How can a small protein grip a surface where oily side chains sit right beside charged ones? The site here, on Surfeit locus protein 2 from flowering plants (Mesangiospermae), mixes leucines, prolines and aromatic rings with lysines, glutamates and asparagines, mostly on helices. A binder has to cover the nonpolar groups while leaving the polar ones access to water or a bonding partner.

Target sequence: MAKKEEEENKGKEGGNLLGPPTFKEIDNGRFKCLETGHELLAHAMDSYAQSKHCRLGLIDAALTQNKPPLNMFKQDPLCRSKLICKLTGVTVNKSEEHIWKHINGKRFLSKLEQKEAEKETPNGMVEEKSEQTPQKNVKA

Starting nanobody: EVQLVESGGGQVETGGSLRLSCQASGSTSSILFMAWFRQRPGKEREFVATIWMRGGITTYGSSVKGRFTISRDNAKSTVYLQMNSLKPEDTAVYYCYALLSDGTSWGQGTQVTVSS

Folding the sequences together gives this model.
Amino acid sequence: MAKKEEEENKGKEGGNLLGPPTFKEIDNGRFKCLETGHELLAHAMDSYAQSKHCRLGLIDAALTQNKPPLNMFKQDPLCRSKLICKLTGVTVNKSEEHIWKHINGKRFLSKLEQKEAEKETPNGMVEEKSEQTPQKNVKA
Amino acid sequence: EVQLVESGGGQVETGGSLRLSCQASGSTSSILFMAWFRQRPGKEREFVATIWMRGGITTYGSSVKGRFTISRDNAKSTVYLQMNSLKPEDTAVYYCYALLSDGTSWGQGTQVTVSS
Repeated sequence: MAKKEEEENKGKEGGNLLGPPTFKEIDNGRFKCLETGHELLAHAMDSYAQSKHCRLGLIDAALTQNKPPLNMFKQDPLCRSKLICKLTGVTVNKSEEHIWKHINGKRFLSKLEQKEAEKETPNGMVEEKSEQTPQKNVKA
Repeated sequence: EVQLVESGGGQVETGGSLRLSCQASGSTSSILFMAWFRQRPGKEREFVATIWMRGGITTYGSSVKGRFTISRDNAKSTVYLQMNSLKPEDTAVYYCYALLSDGTSWGQGTQVTVSS
């Protein structure tokens, strides 16, 4: 078995990949999380920021905004709790920790290296590729 | 740890061009991708462009696609943002961002002002 610490959802291990939510004061010491619409008092902000509801809301906002690293993913239309990686086709659990593990994993990194080797041909794995000519780094 | 230093900001007229640079230092081999974000006056920080350090895959925010080009020099651990056809709504503080294998890093920001 992997060590317990590797299986625990730590902030440094990708659990805080998308950073803090955006809180806006609305009145009388109440705040609103802009990503989820949830309203709370100041003393609950830290615990809410780490809640599953908030973290999922940050993922949804990032998907909508095409914000990296979520620009490499799409919502699985058949399963609310899953994302599909656009580069690898692999389905991952919809959580920051699993997104982190995937983009830092061998399958994802190998696919990136494959695209580097194919740099002069169009890649079909990038849906929103702009009309940019990549700067060539022939010597890495 | 990685430190990011932006440069190249300034004032330019509508329709003009600027090129921003972001040089990374420290544990740069751990960088997965680098990106530019911007914060327009009175708005929240928004995504502008990314480049993955492996594969060179780039993506852009819809408001800058076709006008901005992100590129990299891996040997110098530097990314660039070429900004063409600038508009007053591109006025913002531009931030360099790096996602590392063990965390994130932000630059200090560089001001871009596009005059009418």

Every structure and binding outcome here is computed, not measured, and reflects how a structure prediction model rates the interface. Numbering is sequential along each chain and follows no antibody scheme. Mutations are always in the binder, and each step is compared with the best design so far, called the reference.

At the start, binder F33, F37 and F47 gather around target K67, P68 and P69. In CDR2, W52 rests against target M72, I103, F108 and L112, while R54 forms a salt bridge with target E113. In CDR3, L99 meets target L17 and W100.

What does G56Y+S101H do to the starting design?

Prediction: Computed binding is about the same, and the reference stays. Binder Y56 only brushes target E116, as glycine does, and grazes V126. H101 keeps serine's faint contact with target W100 and N104. Neither new ring finds much to lean on, which may explain the indifference.

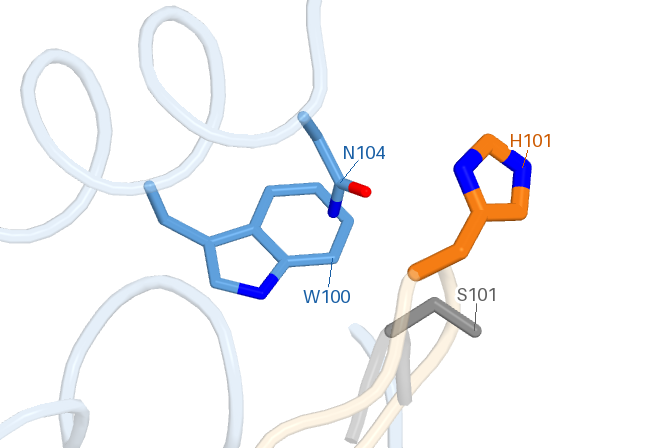
S101H beside target W100 and N104, with the old side chain gray, the new one orange and target residues blue. Throughout, dashed lines are the polar contacts of just the one model drawn; the text counts only contacts that most of the models share.

How does L32Q+G56N+I57Q compare?

Prediction: It scores below the reference and is dropped. Binder L32 in CDR1 and G56 hardly reach the target, but I57 lies against target L112 and K115. A polar amide may suit that spot poorly, though the variant cannot be placed reliably and no single mutation can be blamed.

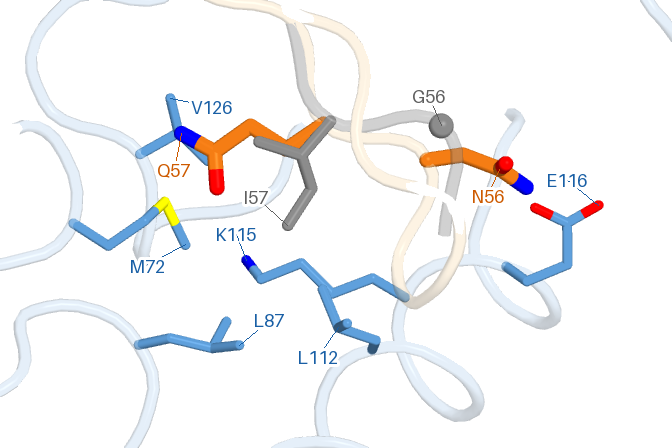
I57Q and G56N, overlaid on the earlier pose, near target L112, K115 and E116.

What follows from A35I+W52Y+T58D?

Prediction: Predicted affinity falls, so the reference stands. Binder A35 and T58 have no consistent target contact, whereas W52 covers a hydrophobic patch. Tyrosine's smaller, more polar ring may cover it less well. The variant's position is uncertain, however, and the other mutations could also contribute.

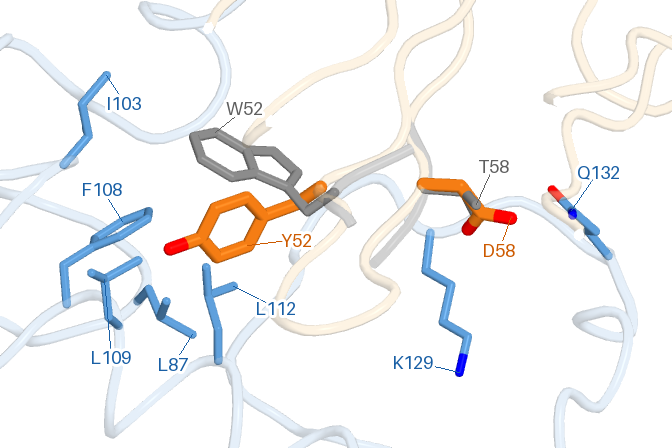
W52Y and T58D, overlaid on the earlier pose, with target I103, F108 and L112.

How does L32I+G55T fare?

Prediction: It underperforms in silico and is set aside. In the reference, L32 skims target W100, I103, N104 and L109, and the G55 backbone hydrogen-bonds to target E116. Branched threonine might hinder that close approach, but there is no dependable model of the new complex.

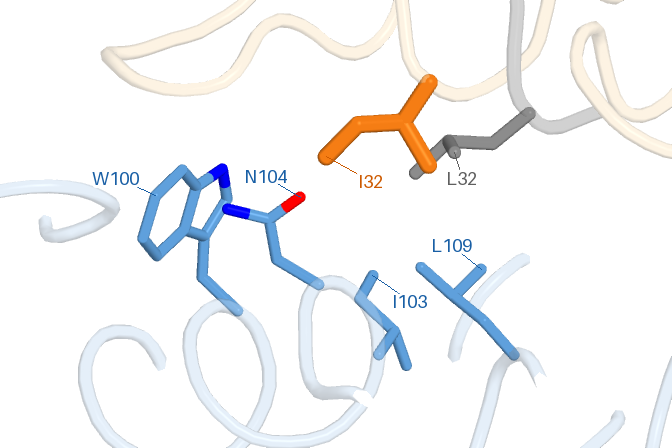
L32I near target W100, I103, N104 and L109.

What about T50G+G55S?

Prediction: Computed binding goes down, leaving the reference in place. Binder T50 loses a side chain that lightly touches target P68 and N71, and G55 gains one near target E116. No trustworthy pose emerges. This step and the previous one both replace G55, suggesting that the loop needs glycine's small size or backbone freedom, though neither isolates it.

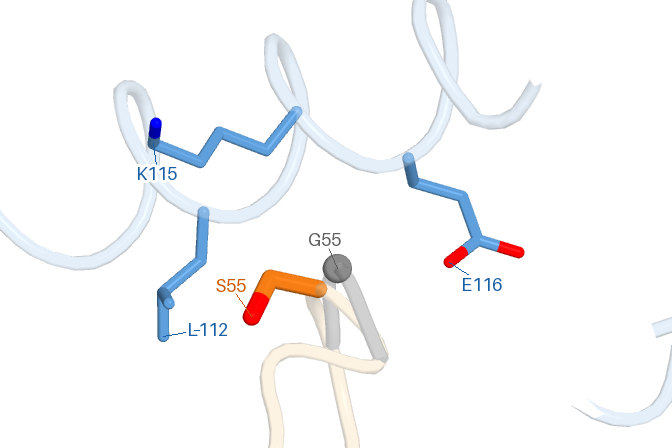
G55S, overlaid on the earlier pose, near target L112, K115 and E116.

What happens with L99F+S101R in CDR3?

Prediction: The variant is predicted to bind more tightly and becomes the reference. Binder F99 keeps leucine's contact with target L17 and exchanges W100 for I103, while R101, like serine, only grazes target W100 and N104. A broad ring plausibly suits those aliphatic neighbors, but the gain belongs to the pair.

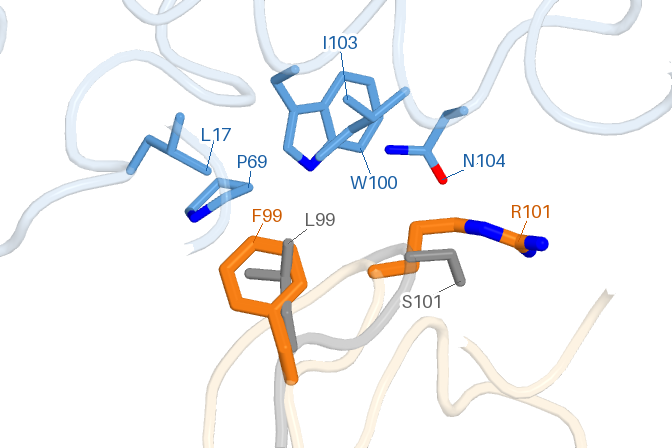
L99F and S101R with target L17, W100, I103 and N104.

What is the effect of I57L?

Prediction: Predicted affinity rises, and L57 is carried forward. Both isomers contact target L112 and K115, but leucine reaches target M72 where isoleucine, in the outgoing reference, meets L87. Moving the branch one carbon outward seems to improve the fit, even though the salt bridge from binder R72 to target E116 is lost.

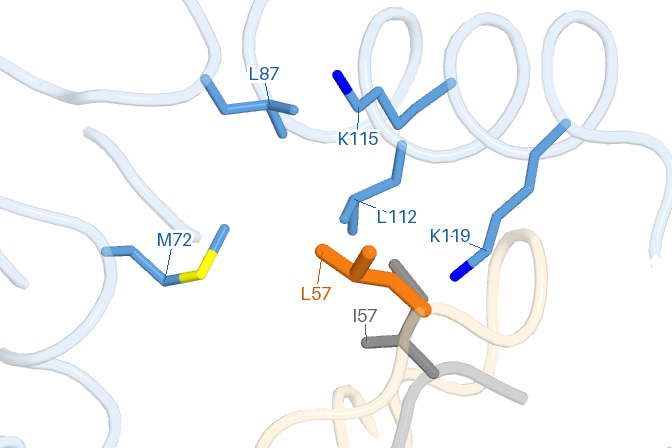
I57L among target M72, L87, L112 and K115.

How does F99M+R101L compare?

Prediction: It scores far below the reference and is discarded. The binder shifts, and M99 holds target L17 but trades I103 for P69. R101 by now rests on both target W100 and N104, whereas L101 retains only W100. Losing a rigid ring, losing a polar neighbor for the asparagine, or both could account for the drop.

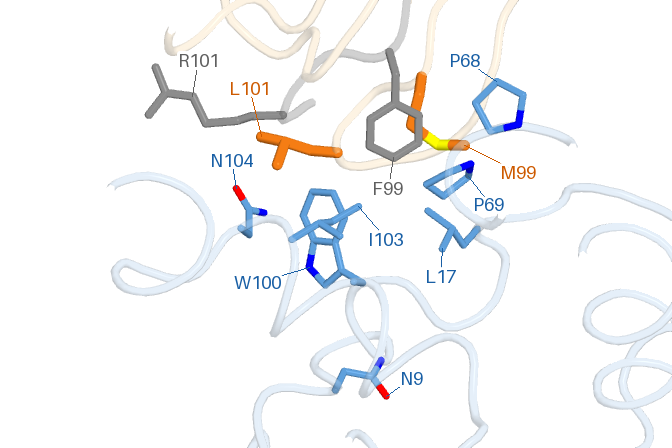
F99M and R101L with target L17, P69, W100, I103 and N104.

What does G55H do on its own?

Prediction: Computed binding goes down sharply, so glycine stays. In the reference, G55 sits just within reach of target L112, E113 and E116, and with histidine the binder has no convincing placement. This isolates position 55, where a side chain probably crowds the target helix or strains the CDR2 turn.

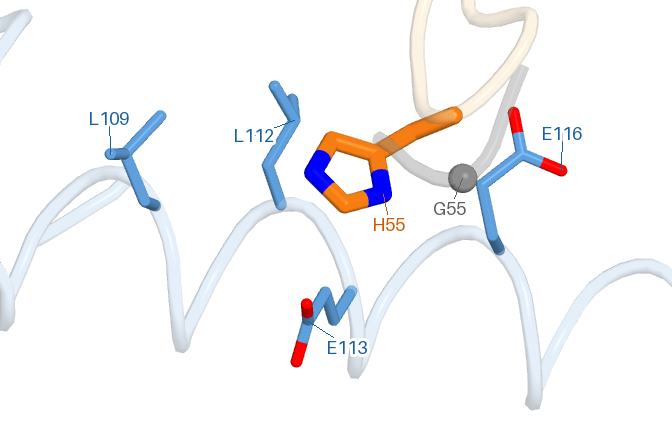
G55H near target L109, L112, E113 and E116.

What comes of G55Y+L57F+D102S?

Prediction: The variant is predicted to bind much more weakly and is not kept. Binder Y55 presses on target E113, F57 adds target E116 to leucine's contacts, and position 102 remains unengaged. Yet the binder moves, with W52 leaving target M72 and R54 no longer lying against target E113. The new rings may gain their contacts at the expense of a better overall fit.

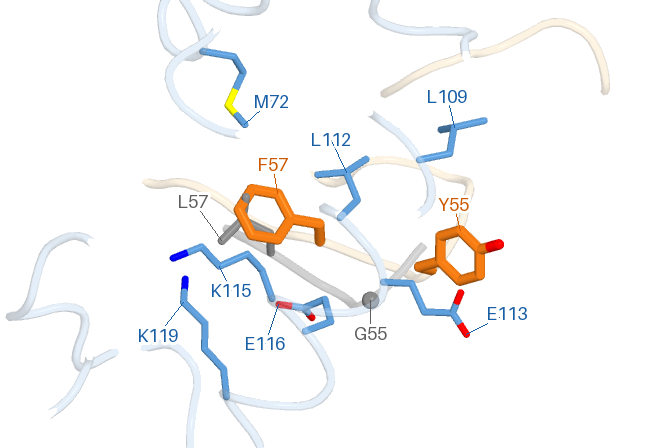
L57F and G55Y with target M72, L112, E113, K115 and E116.

How does R101Q fare?

Prediction: It scores level with the reference, which keeps R101. Arginine lies along target W100 and N104, while Q101, in a shifted pose, makes a backbone hydrogen bond with W100 and another hydrogen bond with N104. Polar bonding appears able to stand in for arginine's packing, so positive charge seems unnecessary here.

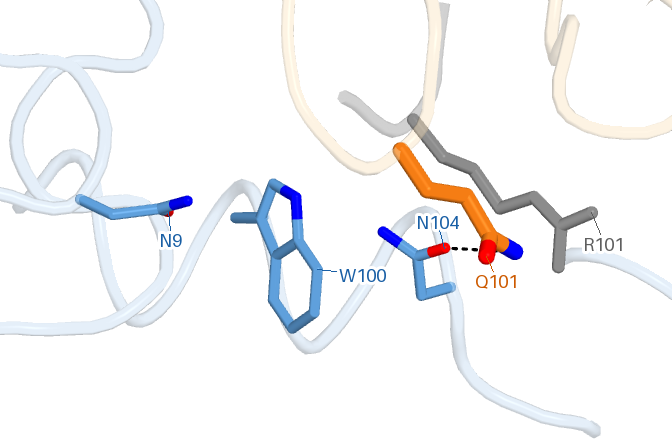
R101Q with target N9, W100 and N104.

What results from G56L+L57Y+R101K?

Prediction: Predicted affinity falls, and the reference is unchanged. Binder Y57 keeps target M72 but loses L112 and K115. L56 merely brushes target K119, and K101 has only glancing contact with target E13, W100 and N104. Looser packing at 57 and 101 is a plausible cause, though their effects cannot be separated.

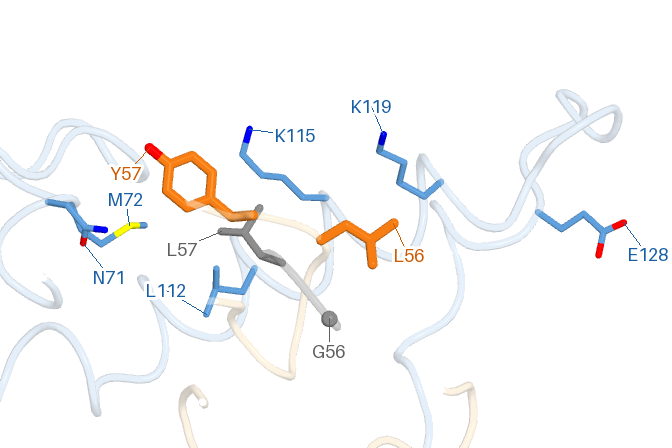
L57Y and G56L with target M72, L112, K115 and K119.

What does T50D+R54P do?

Prediction: It outperforms the reference in silico and replaces it. Binder D50 stays against target P68 and adds a hydrogen bond to N71, while binder T59 loses its own bond to that asparagine as the pose adjusts. P54 keeps target L112 but gives up L109 and E113, salt bridge included. The carboxylate may be a better partner for the amide, and proline may stiffen the loop. Either way, that salt bridge looks dispensable.

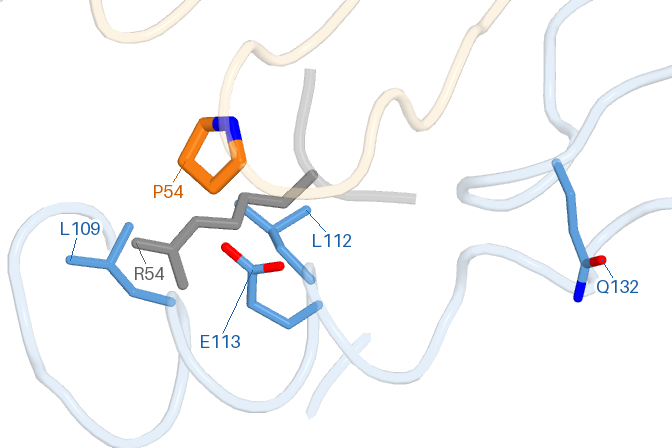
R54P near target L109, L112 and E113.

How does P54S+T59G+L100F compare?

Prediction: Computed binding goes up, and all three mutations are kept. Binder S54 replaces proline's packing against target L112 with a hydrogen bond to its backbone. G59 gives up threonine's close contact with target N71, and binder position 100 makes no steady contact before or after.

The binder also resettles. Its E44 meets target T22, F47 reaches target N66, and Y60 gains a backbone hydrogen bond with N66, while F37 leaves target P68 and L57 leaves target L112. Trimming position 59 may let the framework approach, but no mutation is tested alone.

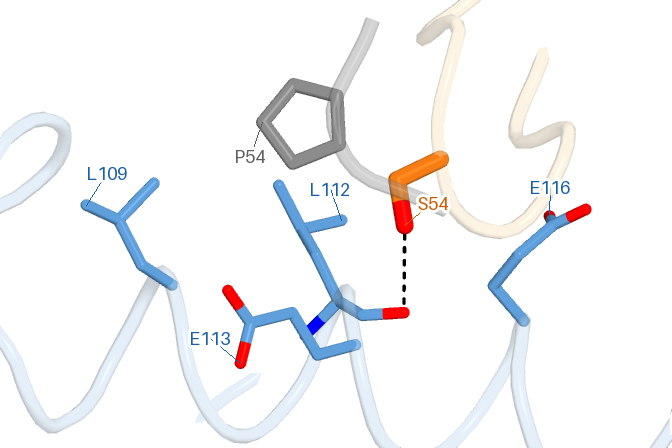
P54S near target L109, L112, E113 and E116.

What is the effect of L57S?

Prediction: Predicted affinity holds about steady, and the reference retains leucine. Binder S57 still contacts target M72 and swaps packing against target K115 for a hydrogen bond to it. That bond may offset the smaller nonpolar surface.

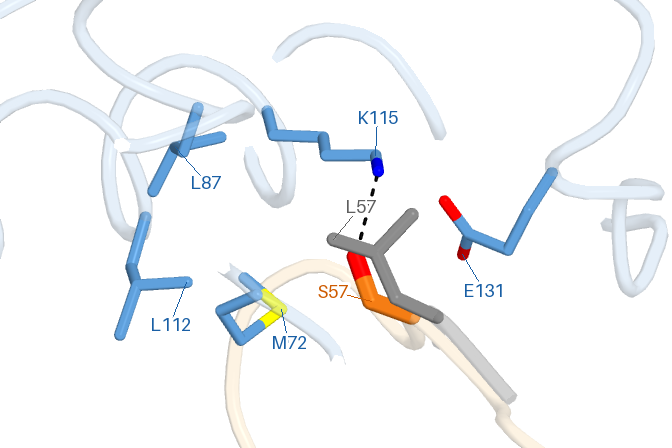
L57S among target M72, L87, L112 and K115.

The best design overall is T50D+R54S+I57L+T59G+L99F+L100F+S101R. It scores far above the starting nanobody, and its interface is modelled with confidence.

Final sequence: EVQLVESGGGQVETGGSLRLSCQASGSTSSILFMAWFRQRPGKEREFVADIWMSGGLTGYGSSVKGRFTISRDNAKSTVYLQMNSLKPEDTAVYYCYAFFRDGTSWGQGTQVTVSS

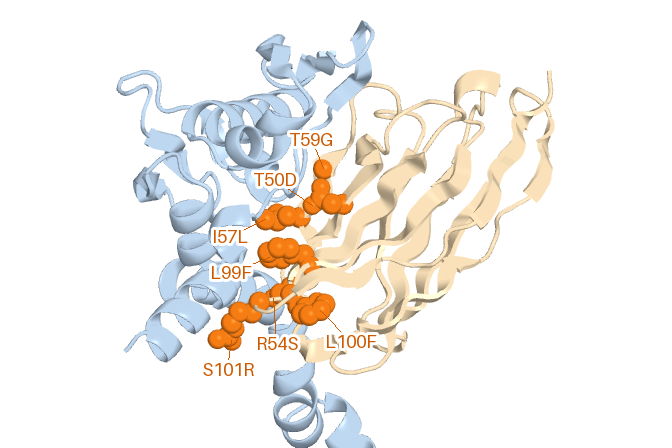
The final complex, with the target pale blue, the binder pale orange and side chains that differ from the start as orange spheres.

What, then, does this target want from a binder? The predictions favor aromatic rings over its nonpolar stretches. Binder F33, F37 and F47 line target N66 through P69, W52 covers target P69, M72, F108 and L112, and F99 spans target L17 and I103.

Around these rings, they favor short polar groups and accessible backbone. Binder D50 bonds to target N71, S54 to the backbone of target L112, and the Y60 backbone to target N66. Position 55 is best left as glycine, whose backbone bonds to target E116 and K119. Binder R72 again pairs with E116, though it also sits near the like charge of K119.

Two binder positions allow some choice. At 57, leucine scores above isoleucine, and serine matches leucine in the final setting. At 101, arginine and glutamine serve about equally beside target W100 and N104.

The clearest thing to avoid is a side chain at 55, since every variant carrying one scores lower. The predictions also lean against aromatic rings at 57 and against replacing W52 or F99, though those cautions rest on combined mutations.